Researcher: The target is a cytoplasmic protein from Empedobacter: MKYTIDFLKQAHRESIFNKSKILNTNGCACFCCEEIFSTAEIKEYFEEIEGKDETAVCPKCGIDSIIDDSFPINDPIFLTEMSKYWFE

The starting binder is a nanobody: QVQLVESGGGLVQPGGSLRLSCAASGFTFSKSVMSWVRQAPGEGFEWVSSIFPHGDVFDGDSAKGRFTTSRDDAKNTLYLQMSNLQPEDTGVYYCATGKGIFPFLPGASWGQGTQVTVSS

Computed backbone of the complex, before any changes:
């Protein structure tokens, strides 16, 4: 693996309660379907827990697995390692 | 079809312990995210915990320090070990499966729940 498990865990924690962060960035990716988007393509945010920030929903697959471009979302190895670790 | 059946609930005194189980069938349990959610009387749902394949656990605030979530993939069973229970832990505890940390998005499946009552 190119990325450590601790780094993959850090990235996953940033995929929830992230509406404010997503709105302040330009690019994002879904690590469930491994697609990269402009943040403007995020159409839906979901209130997972009352009193917490909302969570971005992937516009392609509908999963709450969006992370912003402060992570290496343009490295296909990163998205593949995220998808394999969390969903395989 | 996806089936989730919770068990192990009951009446316990404050400070007591319970172990909840969730028997799962109709899907590949070992590759699925499993969650515990609870609902106190007259309140909304509160996420308790989620456990991923490989055994990684995300705990809600109510679970930290008192509840342990585990899975047995050979038995298709999800567990919640609760300790030091308090009256505010009273509610119906649901087992759920979905794709993310939280089972609140469309497409998640939920069991019927098991009642936990903490009373002196």
């Amino acid at each position: 693996m190119k990325y450590t498990i601790d780094f993959l865990k850090q990235a996953h924690r940033e995929s929830i309660f992230n509406k404010s962060k997503i709105l302040n960035t330009n690019g994002c990716a879904c690590f469930c379907c491994e697609e990269i988007f402009s943040t403007a393509e995020i159409k839906e945010y979901f209130e997972e827990i009352e009193g917490k920030d909302e969570t971005a929903v992937c516009p392609k697959c509908g999963i709450d697995s969006i992370i912003d471009d402060s992570f290496p979302i343009n490295d296909p190895i990163f998205l593949t390692e995220m998808s394999k670790y969390w969903f395989e | 079809q996806v089936q989730l059946v919770e068990s192990g609930g009951g009446l316990v005194q404050p400070g007591g312990s319970l172990r909840l189980s969730c028997a799962a069938s109709g899907f590949t349990f070992s590759k699925s995210v499993m969650s515990w959610v609870r609902q106190a009387p007259g309140e909304g749902f509160e996420w308790v915990s989620s456990i991923f394949p490989h055994g990684d656990v995300f705990d809600g605030d109510s679970a930290k320090g008192r509840f342990t979530t585990s899975r047995d993939d050979a038995k298709n069973t999800l567990y919640l070990q609760m300790s030091n229970l308090q009256p505010e832990d009273t509610g119906v505890y649901y087992c759920a499966t979905g794709k993310g940390i939280f089972p609140f998005l469309p497409g998640a499946s939920w069991g019927q729940g098991t009642q936990v009552t903490v009373s002196s």

Modeller: None of these binders has been made or tested; all structures and binding effects are predictions.

Researcher: Numbering each chain sequentially, estimate whether L105A in the nanobody improves, impairs or maintains binding.

Modeller: It is predicted to impair binding severely. L105, in CDR3, rests against the target's F46, I63 and D64. With alanine there, no reliable binding pose emerges, which suggests that a methyl group is too small to cover this largely hydrophobic patch. The starting design remains the parent.

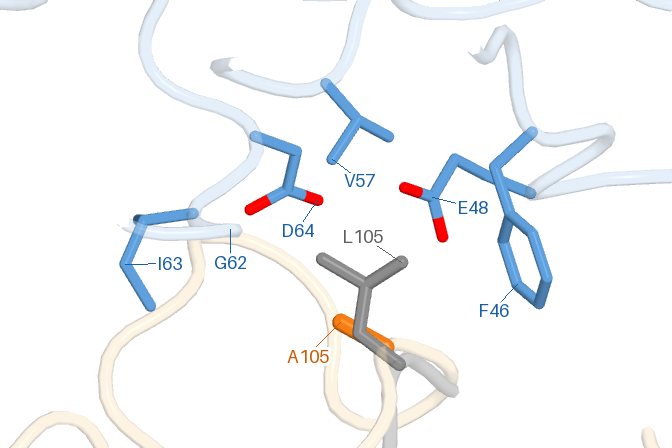
L105A near target F46, I63 and D64, with the old side chain gray, the new one orange and target residues blue. Dashes in these pictures mark polar contacts in a single prediction; the text goes by what most predictions agree on, which may be fewer bonds.

Researcher: Should L105R be considered a gain-of-binding variant?

Modeller: Yes, it gains predicted binding and becomes the parent. Arginine gives up leucine's contacts with target I63 and D64, but keeps F46 and forms a salt bridge with E48. Its long stem and charged tip seem to suit an aromatic ring beside an acid. The backbones of binder I101 and F102 also gain hydrogen bonds to target D64, although F102 loses touch with I49.

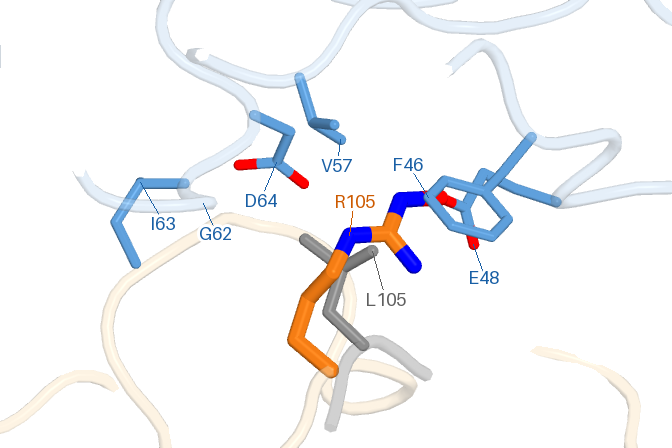
L105R with target F46, E48, I63 and D64.

Researcher: State whether R105H is favourable or unfavourable for binding.

Modeller: Unfavourable, by prediction. Histidine touches target I63 but loses both the F46 contact and the E48 salt bridge. Being shorter and mostly uncharged, it probably cannot do either of arginine's jobs. R105 stays.

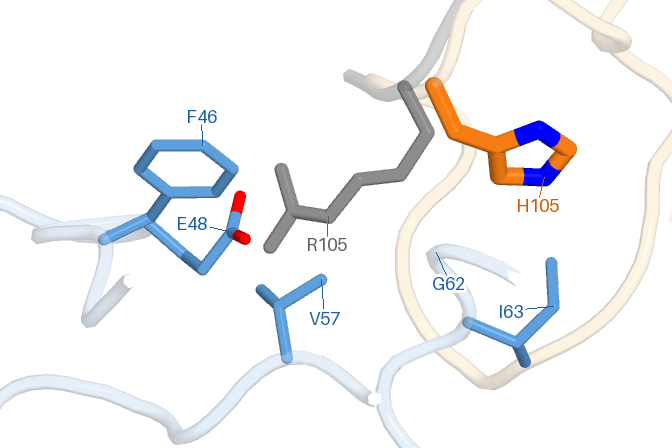
R105H with target F46, E48 and I63.

Researcher: After the F102V mutation, does binding go down?

Modeller: Yes, predicted binding falls sharply, so F102 is kept. This CDR3 ring lies against target I16, F17 and E48, while its backbone bonds to D64. The valine variant cannot be placed on the target with confidence. Valine is hydrophobic too, but presumably too short to span those residues.

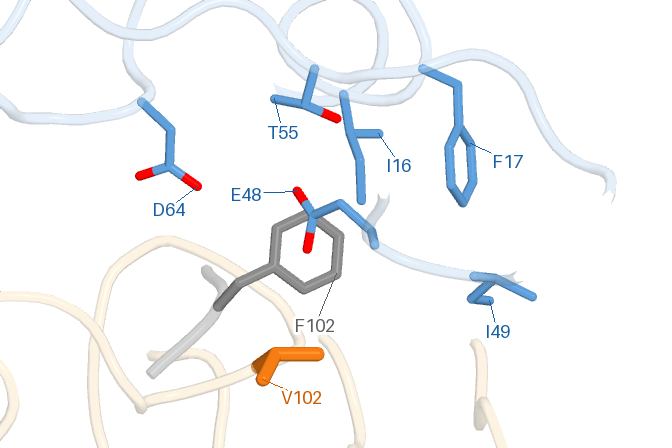
F102V with target I16, F17, E48 and D64.

Researcher: What happens to binding in the G100Y variant?

Modeller: It likely drops a long way, and the parent is unchanged. G100, in CDR3, only grazes target I63 and D64, and tyrosine leaves the complex without a dependable pose. There may be no room for a ring here, or it may distort the loop.

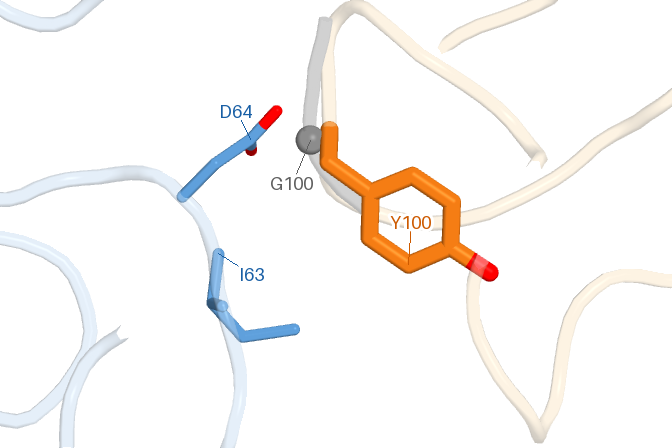
G100Y beside target I63 and D64.

Researcher: Estimate the effect of F52Q+G100K on binding.

Modeller: It likely impairs binding greatly, and neither mutation is kept. Again there is no trustworthy pose. Glutamine removes a CDR2 ring that sits against target H12 and W86, while lysine puts a long chain where glycine just brushes I63 and D64. Lost aromatic packing or crowding could be responsible, and this pair cannot separate them.

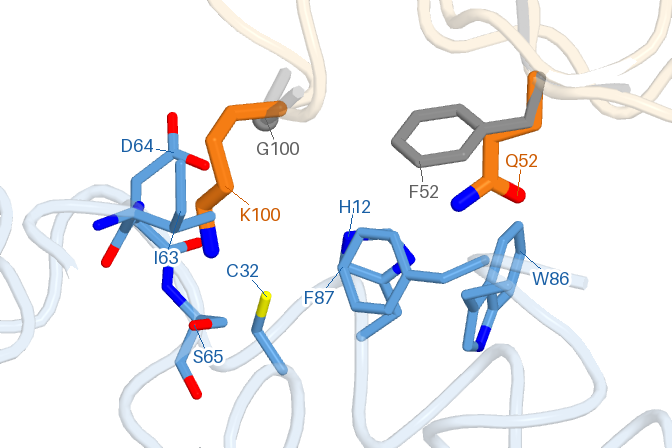
F52Q+G100K laid onto the parent's pose, with target H12, W86, I63 and D64.

Researcher: Does I101R count as a gain-of-binding variant?

Modeller: No, it loses much of the predicted binding. Arginine keeps this CDR3 position's contacts with target H12 and I16 and adds hydrogen bonds to H12 and S15, while binder R105 gains one to the backbone of target G62. However, the backbone bonds from binder 101 and 102 to target D64 disappear, and in CDR2, D56 parts from target Y85's ring and F58 from R13. I infer that fitting in the long side chain displaces the loops. The parent stands.

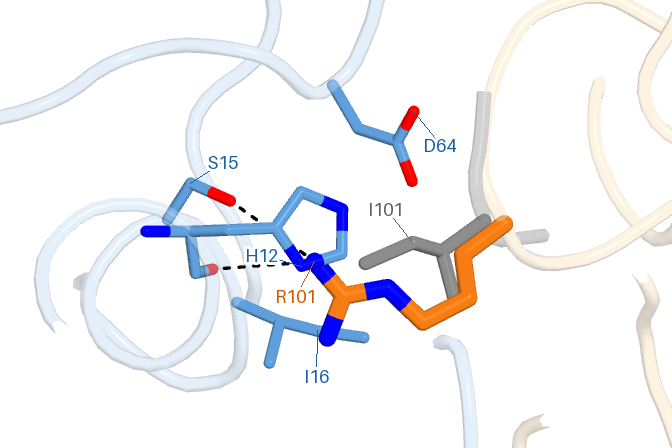
I101R with target H12, S15, I16 and D64.

Researcher: Is P53K+I101T favourable or unfavourable?

Modeller: Favourable in the prediction, and both mutations enter the parent. P53, in CDR2, hardly reaches target W86. Lysine lies along W86 and E88 and hydrogen-bonds to the backbones of K84 and E88, a natural fit for an amine at the target's C-terminus. The compact T101 gives up target H12 but keeps I16 and the backbone bond to D64.

CDR2 also rearranges: its V57 gains a backbone bond to target R13, its F58 trades W86 for I16, and its D56 leaves Y85. The new contacts make lysine a tempting explanation, but neither mutation appears alone.

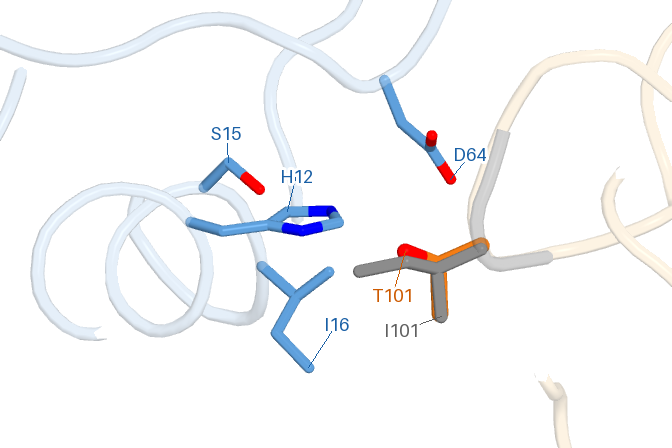
I101T, from the P53K+I101T variant, with target H12, S15, I16 and D64.

Researcher: Does binding go down with G100S?

Modeller: No, it is predicted to go up instead, making this the new parent. Where glycine makes only glancing contact, serine hydrogen-bonds to the backbone of target D64, and binder F102 regains target I49. A small polar side chain apparently fits where tyrosine does not, and may help settle the loop.

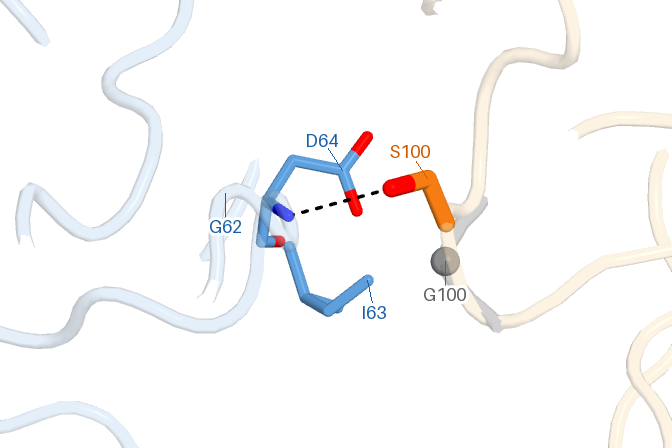
G100S with target G62, I63 and D64.

Researcher: What happens to binding with K31Y+H54W?

Modeller: It likely goes down steeply, so both are dropped. In CDR1, tyrosine touches target E88 as lysine does. In CDR2, tryptophan keeps histidine's contact with target Y85 and the bond to its backbone. Elsewhere, target D64 gains a hydrogen bond from binder T101 and loses the one from F102's backbone. These modest shifts do not explain so large a loss, and neither mutation can be singled out.

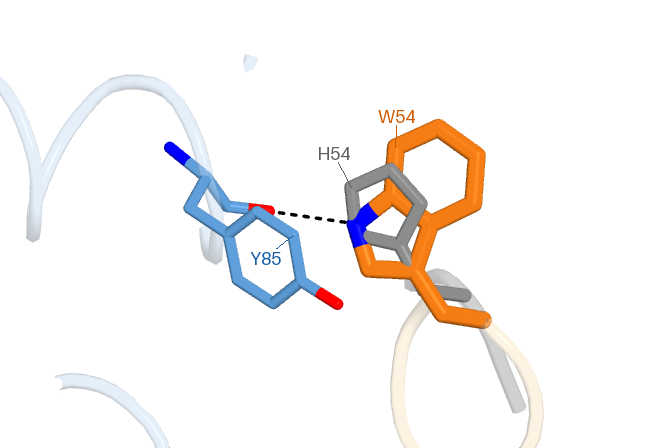
H54W, from the K31Y+H54W variant, beside target Y85.

Researcher: Estimate whether K31R improves, impairs or maintains binding.

Modeller: It likely maintains binding. Arginine lies against target E88 just as lysine does, with the same charge and no new bond, so the two look interchangeable. The parent keeps K31.

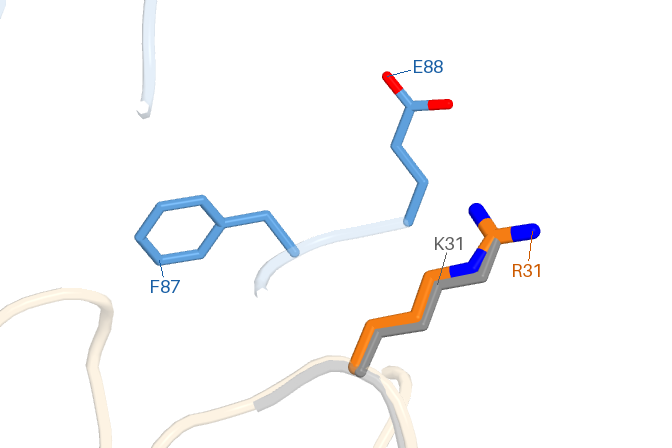
K31R with target F87 and E88.

Researcher: Should the binder's V57Q be considered a gain?

Modeller: No, its predicted effect is neutral, and valine stays. This CDR2 residue bonds to target R13 through its backbone, whereas glutamine is left barely within reach of R13. That bond seems dispensable, and neither side chain appears to offer the target much.

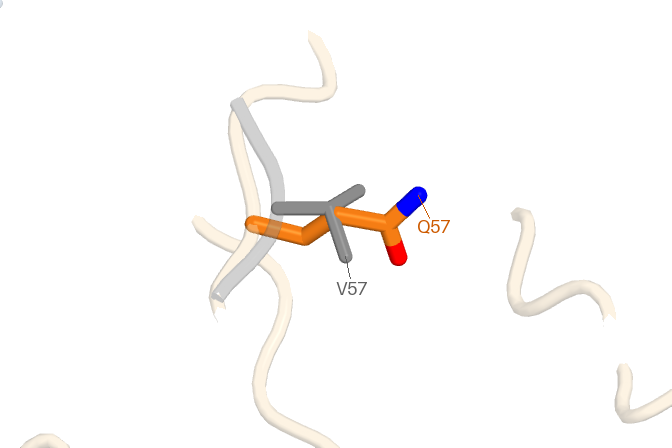
V57Q in the binder, with no target residue close enough to draw.

Researcher: State whether D56E+S100T is favourable or unfavourable.

Modeller: Neither; it looks neutral in the prediction and is not carried forward. Glutamate keeps aspartate's salt bridge with target R13 and contact with W86, and its extra length adds contact with K9 and a hydrogen bond to H12. Threonine replaces serine's bond to the target D64 backbone with packing against I63 and D64, and D64 switches a hydrogen bond from binder F102 to T101. The mutations could each be neutral, or could cancel.

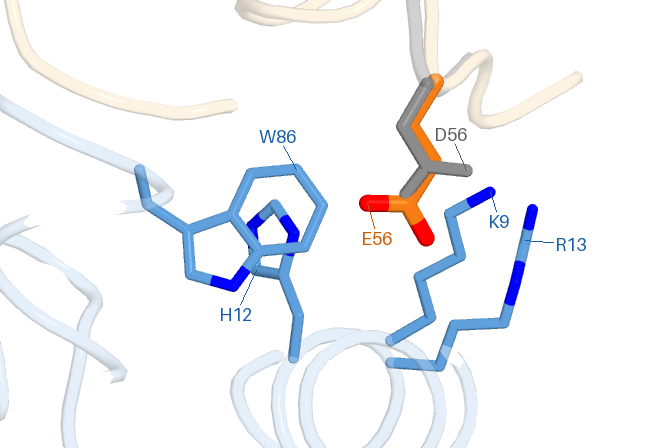
D56E, from the D56E+S100T variant, with target K9, H12, R13 and W86.

Researcher: After F102I, is binding lower?

Modeller: Yes, it is predicted to be far lower, so phenylalanine stays. Isoleucine holds on to target F17, E48 and the backbone bond to D64, but loses I16, I49 and T55. CDR2 shifts too: D56 trades target R13 for K9 and Y85, F58 moves from I16 to W86, and V57 loses its bond to R13. Together with valine, this suggests that the site needs the ring's breadth as well as hydrophobicity.

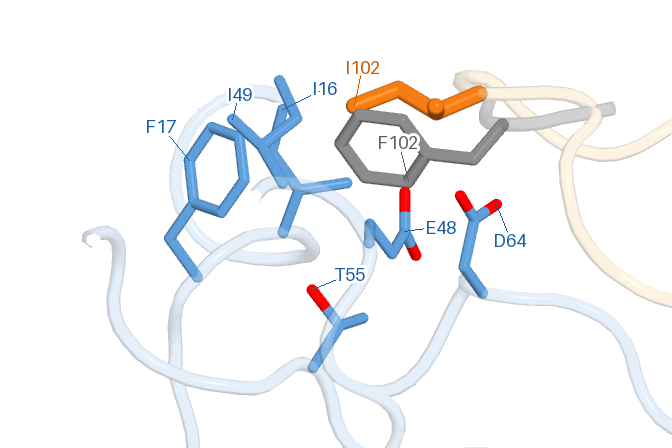
F102I with target I16, F17, E48, I49 and T55.

Researcher: What happens to binding with S100T alone?

Modeller: It likely stays put, and S100 is retained. As in the pair, packing against target I63 and D64 replaces serine's hydrogen bond, and binder T101 bonds to D64 in place of F102. So serine's particular bond is not essential; a small side chain that fits may be what matters. It also suggests that D56E is roughly neutral despite its extra contacts.

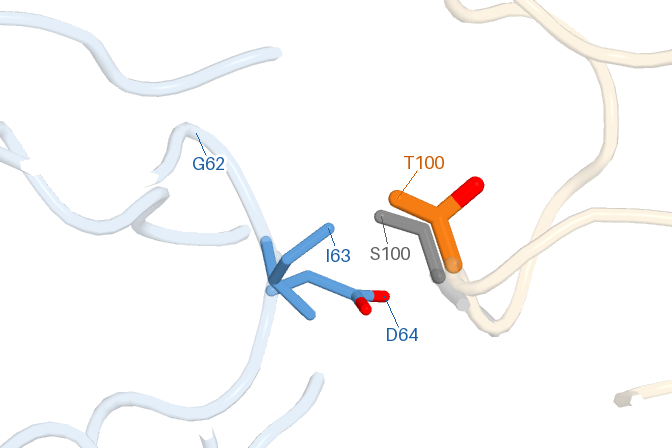
S100T with target G62, I63 and D64.

Researcher: Estimate how F58Y+F104Y affects binding.

Modeller: It likely maintains binding, and the parent is unchanged. In CDR2, Y58 keeps the ring's contacts with target H12, R13 and I16, and adds hydrogen bonds to H12 and the R13 backbone. In CDR3, residue 104 only skims target E48 with either ring. Meanwhile binder D56 shifts its salt bridge from target R13 to K9, binder V57 loses its bond to R13, and framework D61 loses its salt bridge with target K52. The gains and losses may offset each other.

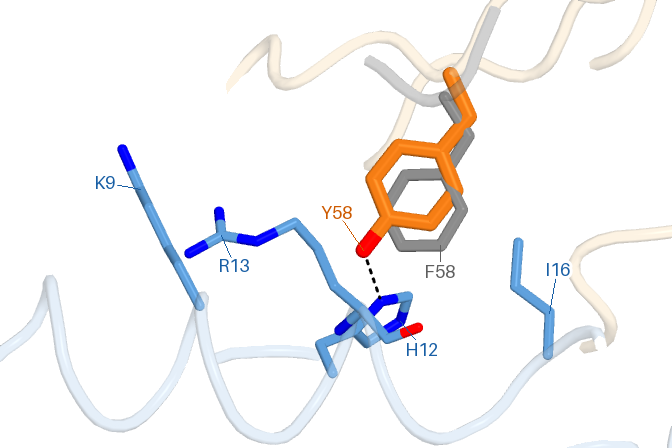
F58Y, from the F58Y+F104Y variant, with target K9, H12, R13 and I16.

Researcher: Which design is best overall?

Modeller: The one carrying P53K+G100S+I101T+L105R. It is predicted to bind far better than the starting nanobody, with a confidently modelled interface.

Its sequence is: QVQLVESGGGLVQPGGSLRLSCAASGFTFSKSVMSWVRQAPGEGFEWVSSIFKHGDVFDGDSAKGRFTTSRDDAKNTLYLQMSNLQPEDTGVYYCATGKSTFPFRPGASWGQGTQVTVSS

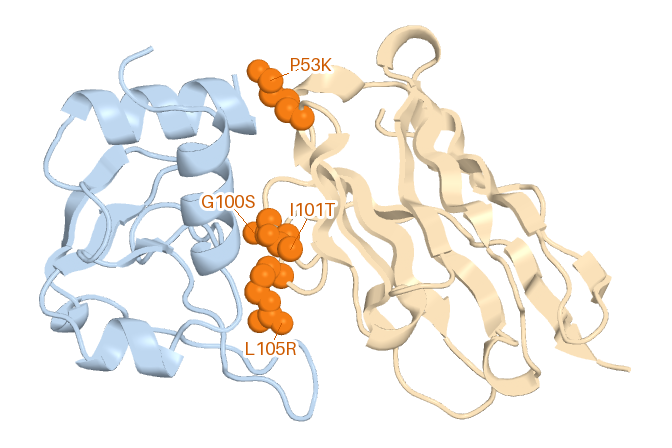
The final complex, with the target pale blue, the binder pale orange and side chains that differ from the start as orange spheres.

Researcher: What does this target want from a binder?

Modeller: In CDR3, the predictions favour phenylalanine at 102, spread across target I16, F17, E48, I49 and T55, and arginine at 105, covering F46 and pairing with E48. Position 100 suits a small serine or threonine, and 101 a compact residue, with the loop hydrogen-bonded to target D64.

In CDR2, the favoured design has aromatic rings at 52 and 58 against the target's H12, R13, I16 and W86, and an acid at 56 near R13. Lysine at 53 reaches the target's C-terminal backbone, though its benefit is seen only together with T101.

The predictions argue against smaller aliphatic residues at 102, alanine or histidine at 105, tyrosine at 100 and arginine at 101, as well as the pairs F52Q+G100K and K31Y+H54W. Extra hydrogen bonds bring no reliable predicted gain when existing contacts are lost to make them.